The target was a DUF1993 domain-containing protein from Xylariales.

Target sequence: MVSLYSISIPVLINTLVTASDVLKKGGQHAQDKGIPISEYLDARIYEDMLPLHFQIRILAATALKAVERLTGTAPPALDADKERTTLGEWLAVIDETLEVLRGVDRAAVDGKEQTKVPCVFGPEKYEATLVDYVQGYPIPTVYFHLNMIYAILRGKGVPLGKMDYMKPLMQGFTKV

Starting minibinder sequence: MSIEEKRKGLAYLAYKQYGPFAEDEALKYFLRKFGKASDEEVEEIYNKLTPEEVEEAKKIVAEQ

Modelled complex:
Amino acid sequence: MVSLYSISIPVLINTLVTASDVLKKGGQHAQDKGIPISEYLDARIYEDMLPLHFQIRILAATALKAVERLTGTAPPALDADKERTTLGEWLAVIDETLEVLRGVDRAAVDGKEQTKVPCVFGPEKYEATLVDYVQGYPIPTVYFHLNMIYAILRGKGVPLGKMDYMKPLMQGFTKV
Amino acid sequence: MSIEEKRKGLAYLAYKQYGPFAEDEALKYFLRKFGKASDEEVEEIYNKLTPEEVEEAKKIVAEQ
């Protein structure tokens, strides 16, 4: 029987780890090229899309809200009023989010697979079991924003390959 | 609509465009973005809205 914890928290952790790793490569590339980090943090795929720093923000916020829905306890929120202009500040957001995720007790999550919870998204109110919630919202959402982070950085010329994306996600694999 | 009402309407329209399923953090981002924009920038963006978007913005503001 598959654990609700096992299909949620480790997946979120791995997406945040990957985001940190690719962002660090982005920071090194900006430094090597003598390009201000603000040009990377403000970069976007297209003019009407959101910039890199928004992608990082929502990746972290999605993971934190998933912890709240899975455990029933709200973790510390991101400081929405803090202006973050450095890569170090955004890496700190990821690190703080990882600390929350790694602190989640399996016992606080497992056994709730069929528990229904409210899912409020702005003015819209939904209800889902936690299994349906996990599969339908936080997991696809964190991958979407991770993909945006990767794609924006790759578009700036950061030397990212698929292994940079896949290696942290494959941490449960054993080479034979 | 007042300039402040236009700011709120624009923030909620942007939030709705990026997903009614987005967490509150996205709304906070848009509220801050349009709160910091100049009155001239807000007017310029608002004037580009379709009639349908204008009516939606008015509805959202009235519900607050």

All structures and outcomes described here were predicted by computation, and none was measured in an experiment.

The first design carried p.Lys16Tyr, and its predicted engagement of the target remained about the same. Lys16, in the binder's first helix, had made no steady contact, whereas the tyrosine lay against Gly122 and Pro123 in a target loop. Glycine and proline can offer a good seat for an aromatic ring, but this contact alone brought no evident benefit, and the starting sequence remained the parent.

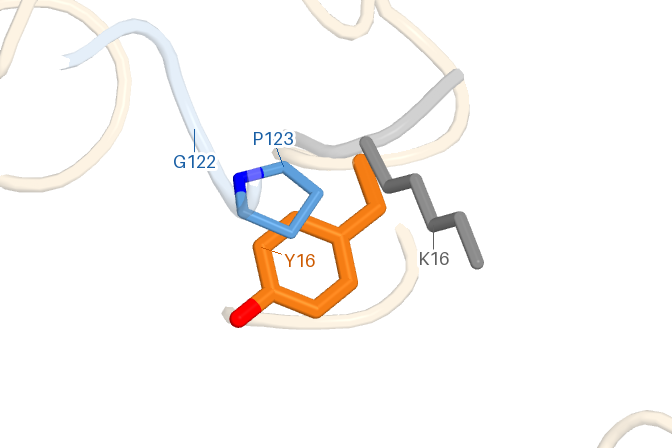
Mutation p.Lys16Tyr, with the old side chain in gray, the new one in orange, and target Gly122 and Pro123 in blue. Each close-up shows one of several predicted models, with close polar atoms joined by dashes; the discussion ignores those that don't recur across predictions.

With p.Tyr29Glu and p.Arg32Thr present, the binder's hold on the target was predicted to loosen. In the binder's second helix, Tyr29 had rested on target His53, Phe54 and Arg57, and Arg32 had formed a salt bridge with target Glu83. The variant could not be placed reliably. Exchanging a broad ring for a carboxylate plausibly removed useful packing, although the two mutations were not separated.

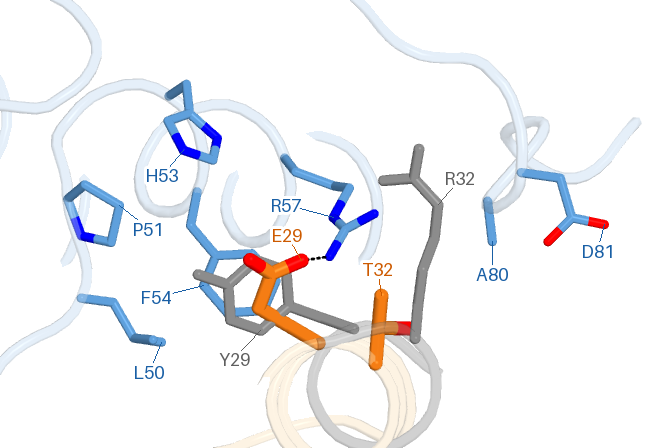
Mutations p.Tyr29Glu and p.Arg32Thr, with target His53, Phe54, Arg57 and Asp81.

Together, p.Lys16Tyr, p.Gly19Ala, p.Glu25Ala and p.Arg32Ser gave a binder expected to outperform the parent sequence. Tyr16 again met target Gly122 and Pro123, while Ala19, in the binder's loop, had no steady partner. Glu25 had formed a salt bridge with target Arg57 and packed along that helix; Ala25 only grazed target Ile58 and Ala61. Ser32 exchanged the salt bridge to target Glu83 for hydrogen bonds to target Asp81 and the Ala80 backbone, and binder Lys36 gained one to the Asp81 backbone. Smaller side chains may have let the second helix settle against this target loop, but no single mutation could be credited. All four were carried forward.

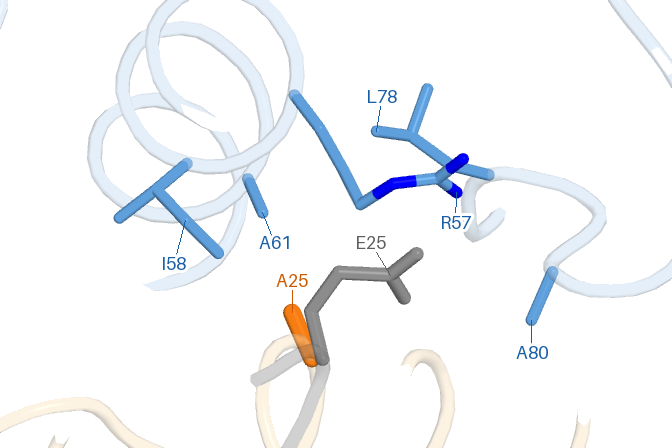
Mutation p.Glu25Ala, with target Arg57, Ile58, Ala61 and Leu78.

The binder bearing p.Glu23Lys and p.Lys28Arg was predicted to adhere less well than the new parent sequence. Glu23, in the binder's loop, had paired with target Arg69 and packed against target Phe121 and Tyr137. Lysine kept none of these contacts, perhaps because the arginine repelled it. Although Arg28 leaned on target Ala80 and some contacts formed elsewhere, the binder shifted and lost the hydrogen bonds made by its Ser32 and Lys36.

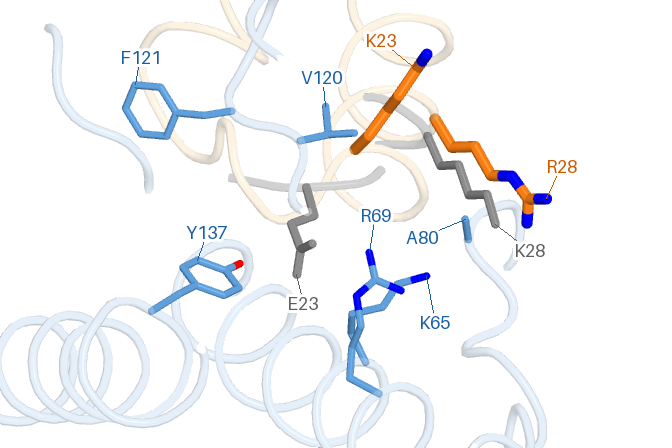
Mutations p.Glu23Lys and p.Lys28Arg, with target Arg69, Ala80, Phe121 and Tyr137.

In the p.Phe21Leu mutant, computed binding was diminished. Leucine at this loop position kept the packing on target Phe121 and the backbone hydrogen bond to target Tyr137, and also packed against that tyrosine. Despite gains at neighbouring positions, binder Tyr15 lost its hydrogen bond to target Gly122, and binder Lys36 its salt bridge to target Glu83. The flat phenyl ring may have seated the loop better than a branched side chain could.

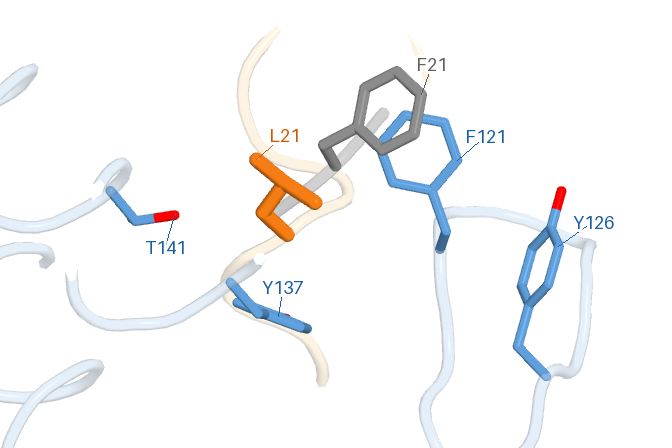
Mutation p.Phe21Leu, with target Phe121, Tyr126 and Tyr137.

Modelled engagement of the target by the p.Glu23Gly variant was essentially unchanged. Glycine gave up the salt bridge to target Arg69 and only brushed target Val120 and Tyr137, while binder Ala22 came to rest on target Ile58. The salt bridge thus appeared dispensable in this background, possibly offset by the new packing. The parent sequence retained Glu23.

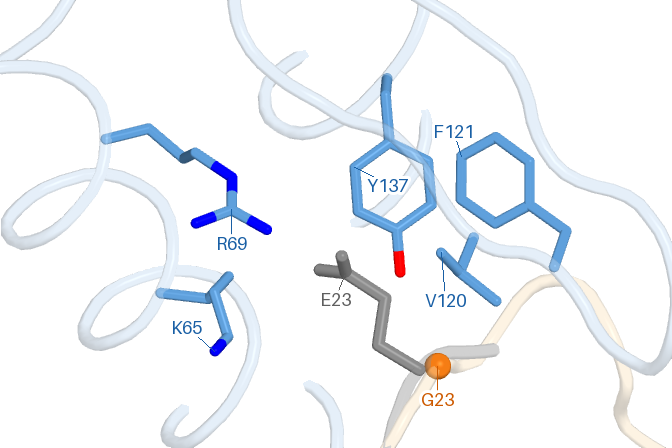
Mutation p.Glu23Gly, with target Arg69, Val120 and Tyr137.

When p.Tyr18Leu and p.Asp24Glu were present, the predicted hold on the target tightened. Tyr18, in the binder's first helix, had scarcely reached target Asp48, whereas leucine packed against target Leu50. Binder position 24 merely lost a marginal contact with target Lys65. The hydrophobic pairing of the leucines offered the readier explanation, although neither mutation was tried alone. Both entered the parent sequence.

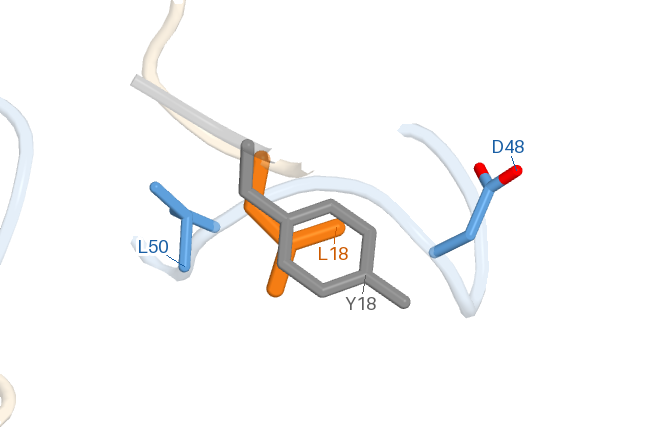
Mutation p.Tyr18Leu, with target Asp48 and Leu50.

Introducing p.Ala26Gly produced a better predicted binder than the parent sequence. Ala26, in the second helix, had pressed on target Phe54, and glycine only skimmed that residue and target Ile58. Meanwhile, target Tyr137 gained packing from binder Phe21 and a hydrogen bond from binder Glu23. Glycine usually costs helix stability, but removing the methyl group may have let the adjoining loop fit more closely. The mutation was kept.

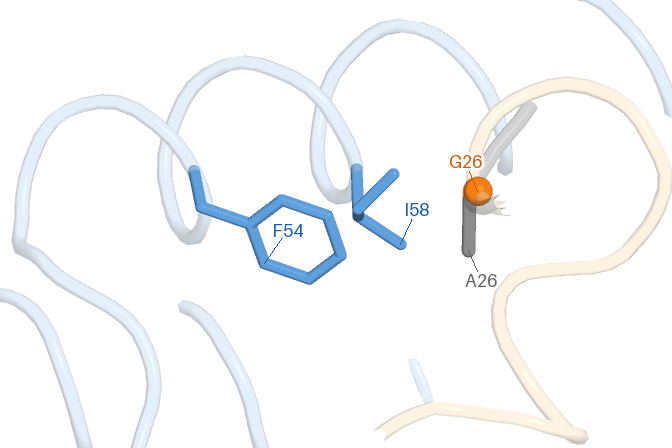
Mutation p.Ala26Gly, with target Phe54 and Ile58.

The binder bearing p.Pro20Phe and p.Ala22Glu was expected to adhere far less well than the parent sequence. Phe20 reached target Phe121 but lacked the backbone hydrogen bond that Pro20 had made with target Gly122. Glu22 gave up alanine's packing on target Ile58 for a faint contact with target Tyr137. Binder Ala19, which by then rested on target Phe54, lost that contact, and the recent gains at Tyr137 disappeared. Losing proline's rigidity, placing a charge at a nonpolar site, or both could have disturbed the loop.

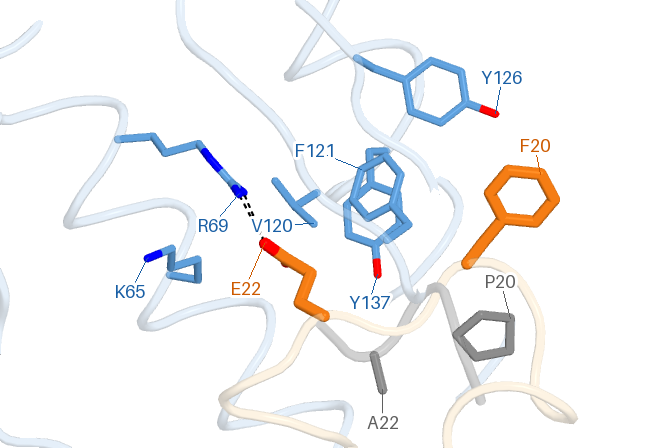
Mutations p.Pro20Phe and p.Ala22Glu, with target Phe121 and Tyr137 and the old binder laid onto the new pose.

In the p.Ala19Gly mutant, predicted binding was greatly diminished. The contact with target Phe54 vanished, as did the hydrogen bonds from binder Pro20 to target Gly122 and from binder Glu23 to target Tyr137. This reversion isolated the value of Ala19 in the current parent sequence. Its methyl group probably both supplied packing and restrained the loop backbone.

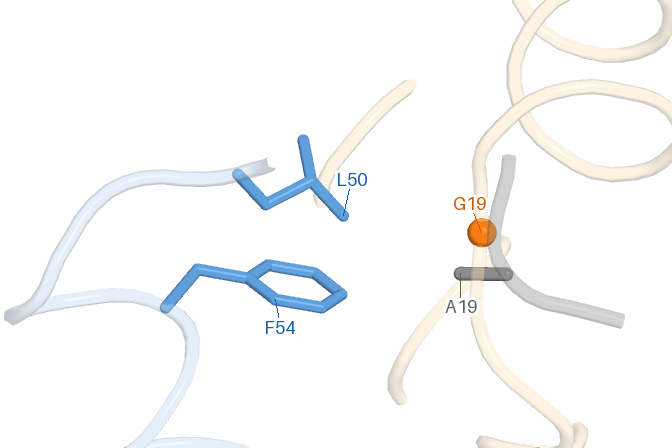
Mutation p.Ala19Gly, with target Leu50 and Phe54.

Computed engagement by the variant combining p.Tyr16Lys, p.Leu18Tyr, p.Glu23Gly and p.Gly26Ala waned sharply. Lys16 left target Gly122 and Pro123, Tyr18 left target Leu50, and Gly23 retained only a trace of contact with target Tyr137. Ala26 again met target Phe54, while binder Pro20 lost its backbone hydrogen bond and binder Phe21 its packing on Tyr137. Exchanges at positions 16 and 23 had earlier been neutral alone, so the decline may have reflected the other reversions or the accumulated losses.

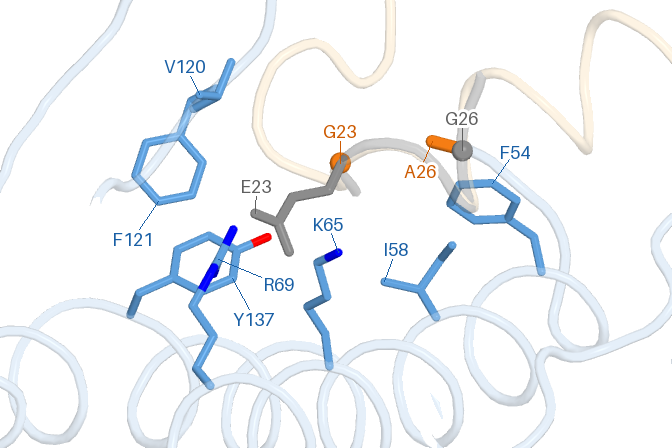
Mutations p.Glu23Gly and p.Gly26Ala, with target Phe54, Ile58, Arg69 and Tyr137.

With p.Pro20Asn and p.Glu23Met in place, the binder's hold was predicted to loosen markedly. No dependable bound arrangement emerged, so the new contacts could not be read. Asparagine removed the proline ring where the binder's backbone had bonded to target Gly122, and methionine removed the charge facing target Arg69. Since Glu23 had once proved replaceable, the loss of proline was a plausible but unconfirmed cause.

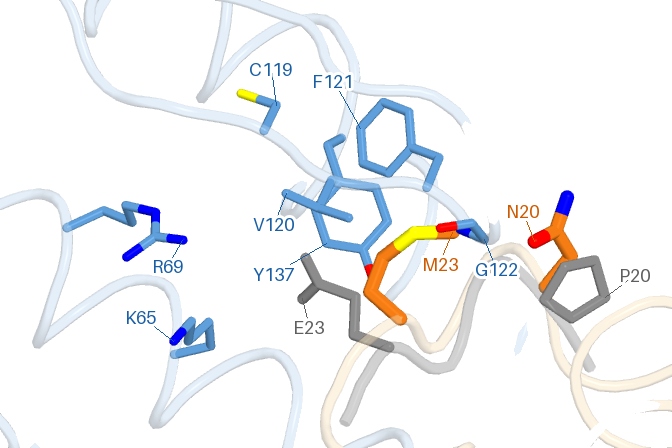
Mutations p.Pro20Asn and p.Glu23Met, with target Arg69, Gly122 and Tyr137.

The combination of p.Tyr15Met, p.Phe21Asp, p.Glu23Gln and p.Tyr29Gln gave a far poorer predicted binder than the parent sequence. Its position on the target was likewise uncertain. The mutations removed the rings that had covered target Gly122, Phe121, Tyr137 and the helical patch around Phe54, along with the charge paired with target Arg69. The result was consistent with a reliance on aromatic packing, without showing which ring mattered most.

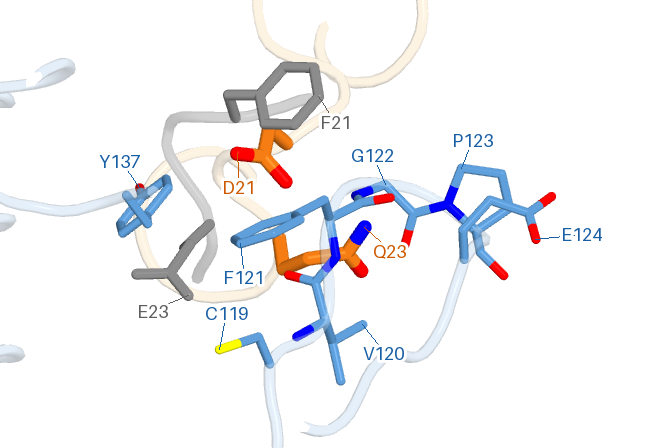
Mutations p.Phe21Asp and p.Glu23Gln, with target Phe121, Gly122 and Tyr137 and the variant laid onto the earlier design's pose.

The binder bearing p.Glu23Asp adhered less well than the parent sequence in the predictions. Aspartate preserved the salt bridge with target Arg69 and the packing on target Phe121, but no longer contacted target Tyr137, which also lost the packing of binder Phe21. A new salt bridge between binder Glu24 and target Lys65 did not compensate. Given the earlier tolerance of glycine, the shorter acid may have pulled the loop out of place to reach Arg69, or the Tyr137 contacts may have mattered more in this background.

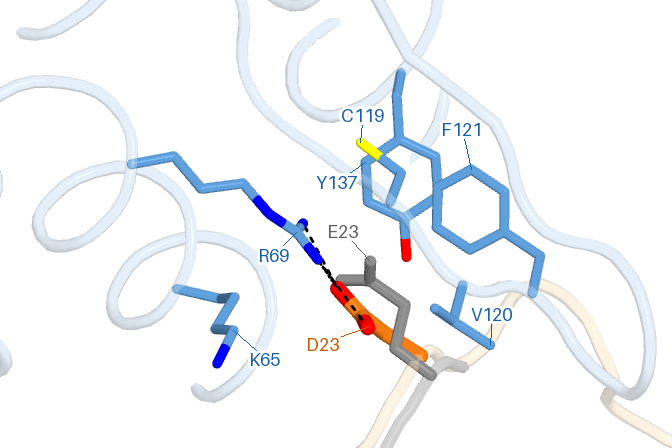
Mutation p.Glu23Asp, with target Lys65, Arg69, Phe121 and Tyr137.

For the p.Ala25Tyr mutant, modelled binding was reduced. Where alanine had hardly met the target, tyrosine hydrogen-bonded to target Arg57 and spread over it and target Ile58, Ala61, Leu78 and Ala80. Binder Ser32 and Lys36 gained contacts with target Asp81, but Ser32 lost its hydrogen bond to the Ala80 backbone. The added contacts did not explain the decline; the bulky ring may have hindered the seating of the second helix.

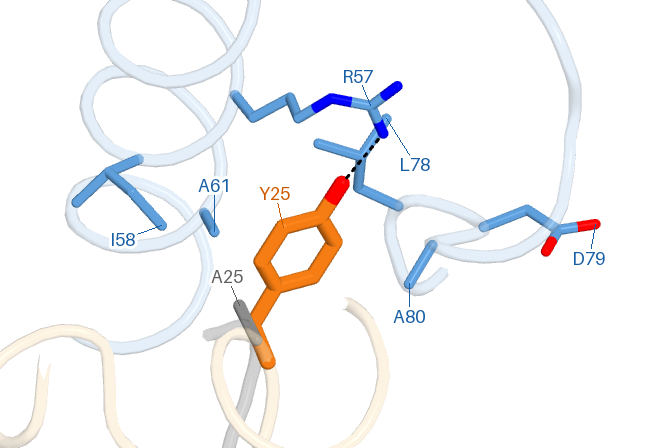
Mutation p.Ala25Tyr, with target Arg57, Ile58, Ala61, Leu78 and Ala80.

Predicted engagement of the target by the p.Phe21Val variant fell steeply. Valine maintained the backbone hydrogen bond to target Tyr137 but packed against neither that residue nor target Phe121. Leucine, which had reached both rings, had incurred a smaller penalty in an earlier parent. Together these designs suggested that the site needed hydrophobic reach and was best served by an aromatic ring.

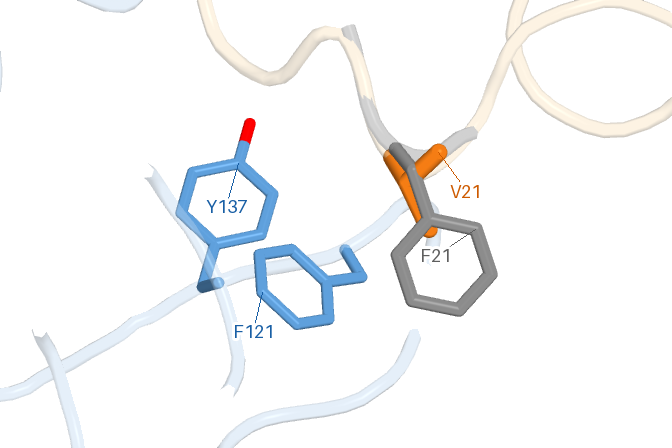
Mutation p.Phe21Val, with target Phe121 and Tyr137.

Once p.Tyr16Phe and p.Ala22Asn were introduced, the binder's hold was expected to loosen considerably. The complex could not be modelled with confidence. Phenylalanine preserved the ring that had lain on target Gly122 and Pro123, whereas asparagine put a larger, polar group where alanine had met target Ile58. Position 22 therefore seemed the likelier cause, although a role for the Tyr16 hydroxyl was not excluded.

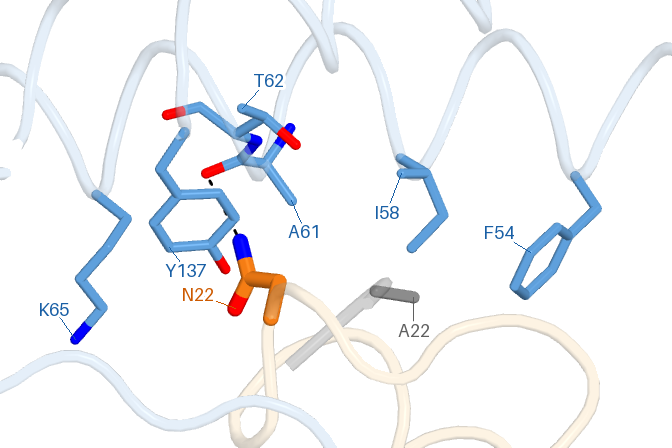
Mutation p.Ala22Asn, with target Phe54, Ile58, Ala61 and Tyr137.

Placing p.Leu18Tyr, p.Pro20Leu, p.Phe21Glu and p.Ala22Arg in the binder yielded much weaker predicted binding than that of the parent sequence. The binder moved, with Tyr18 on target Leu50 and Leu20 on target Ile58. Glu21 formed a salt bridge with target Arg69 and a hydrogen bond with target Tyr133, while Arg22 bonded to the backbone of target Val120 and Gly122. However, binder Tyr15 and position 20 lost their links to Gly122, and binder Ala19 left target Phe54. The new polar contacts may not have repaid these losses and the cost of drawing charged groups out of water.

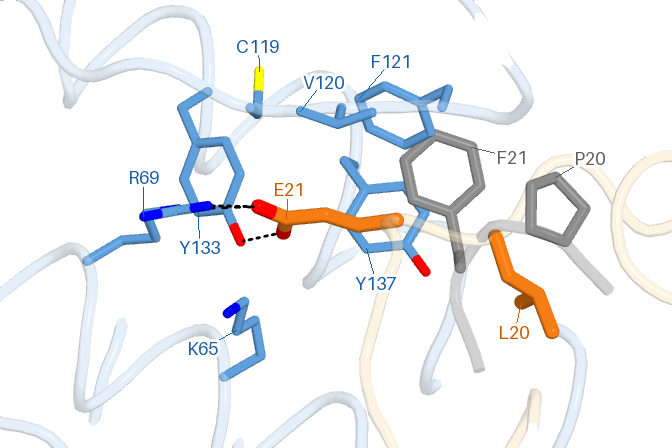
Mutations p.Pro20Leu and p.Phe21Glu, with target Arg69, Phe121, Tyr133 and Tyr137 and the old binder laid onto the new pose.

The best design overall thus carried p.Lys16Tyr, p.Tyr18Leu, p.Gly19Ala, p.Asp24Glu, p.Glu25Ala, p.Ala26Gly and p.Arg32Ser. It was predicted to bind far better than the starting sequence, and its interface was modelled with confidence.

Final sequence: MSIEEKRKGLAYLAYYQLAPFAEEAGLKYFLSKFGKASDEEVEEIYNKLTPEEVEEAKKIVAEQ

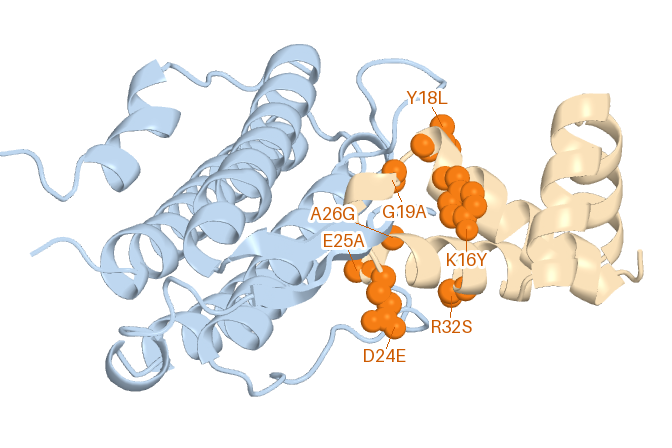
The whole final complex, with the target in pale blue, the binder in pale orange and the side chains that differ from the start as orange spheres.

The predictions favored a binder whose loop fitted closely between the target's helical surface and its Phe121 and Gly122. In that loop, they preferred small, nonpolar Ala19 and Ala22 against target Phe54 and Ile58, Pro20 bonded through its backbone to target Gly122, and aromatic Phe21 against target Phe121 and Tyr137. Single mutations supported positions 19 and 21, whereas the evidence for 20 and 22 came from combinations. At binder position 23, glutamate reached both target Arg69 and Tyr137 and was preferred to aspartate, although glycine had been tolerated in an earlier parent.

Around this loop, the favored binder placed Tyr15 and Tyr16 on the target's Gly122–Pro123 loop, Leu18 and Phe30 on target Leu50, and Tyr29 on target His53, Phe54 and Arg57. It kept its own positions 25 and 26 small, and offered hydrogen bonds from Ser32 and Lys36 to the target's Ala80–Asp81 loop. The predictions disfavored glycine at binder position 19, aliphatic replacements for Phe21, a bulky ring at 25, and combinations that removed Pro20 or Tyr29 or put larger polar residues at 22. Added contacts did not reliably improve predicted binding, particularly when they displaced existing ones.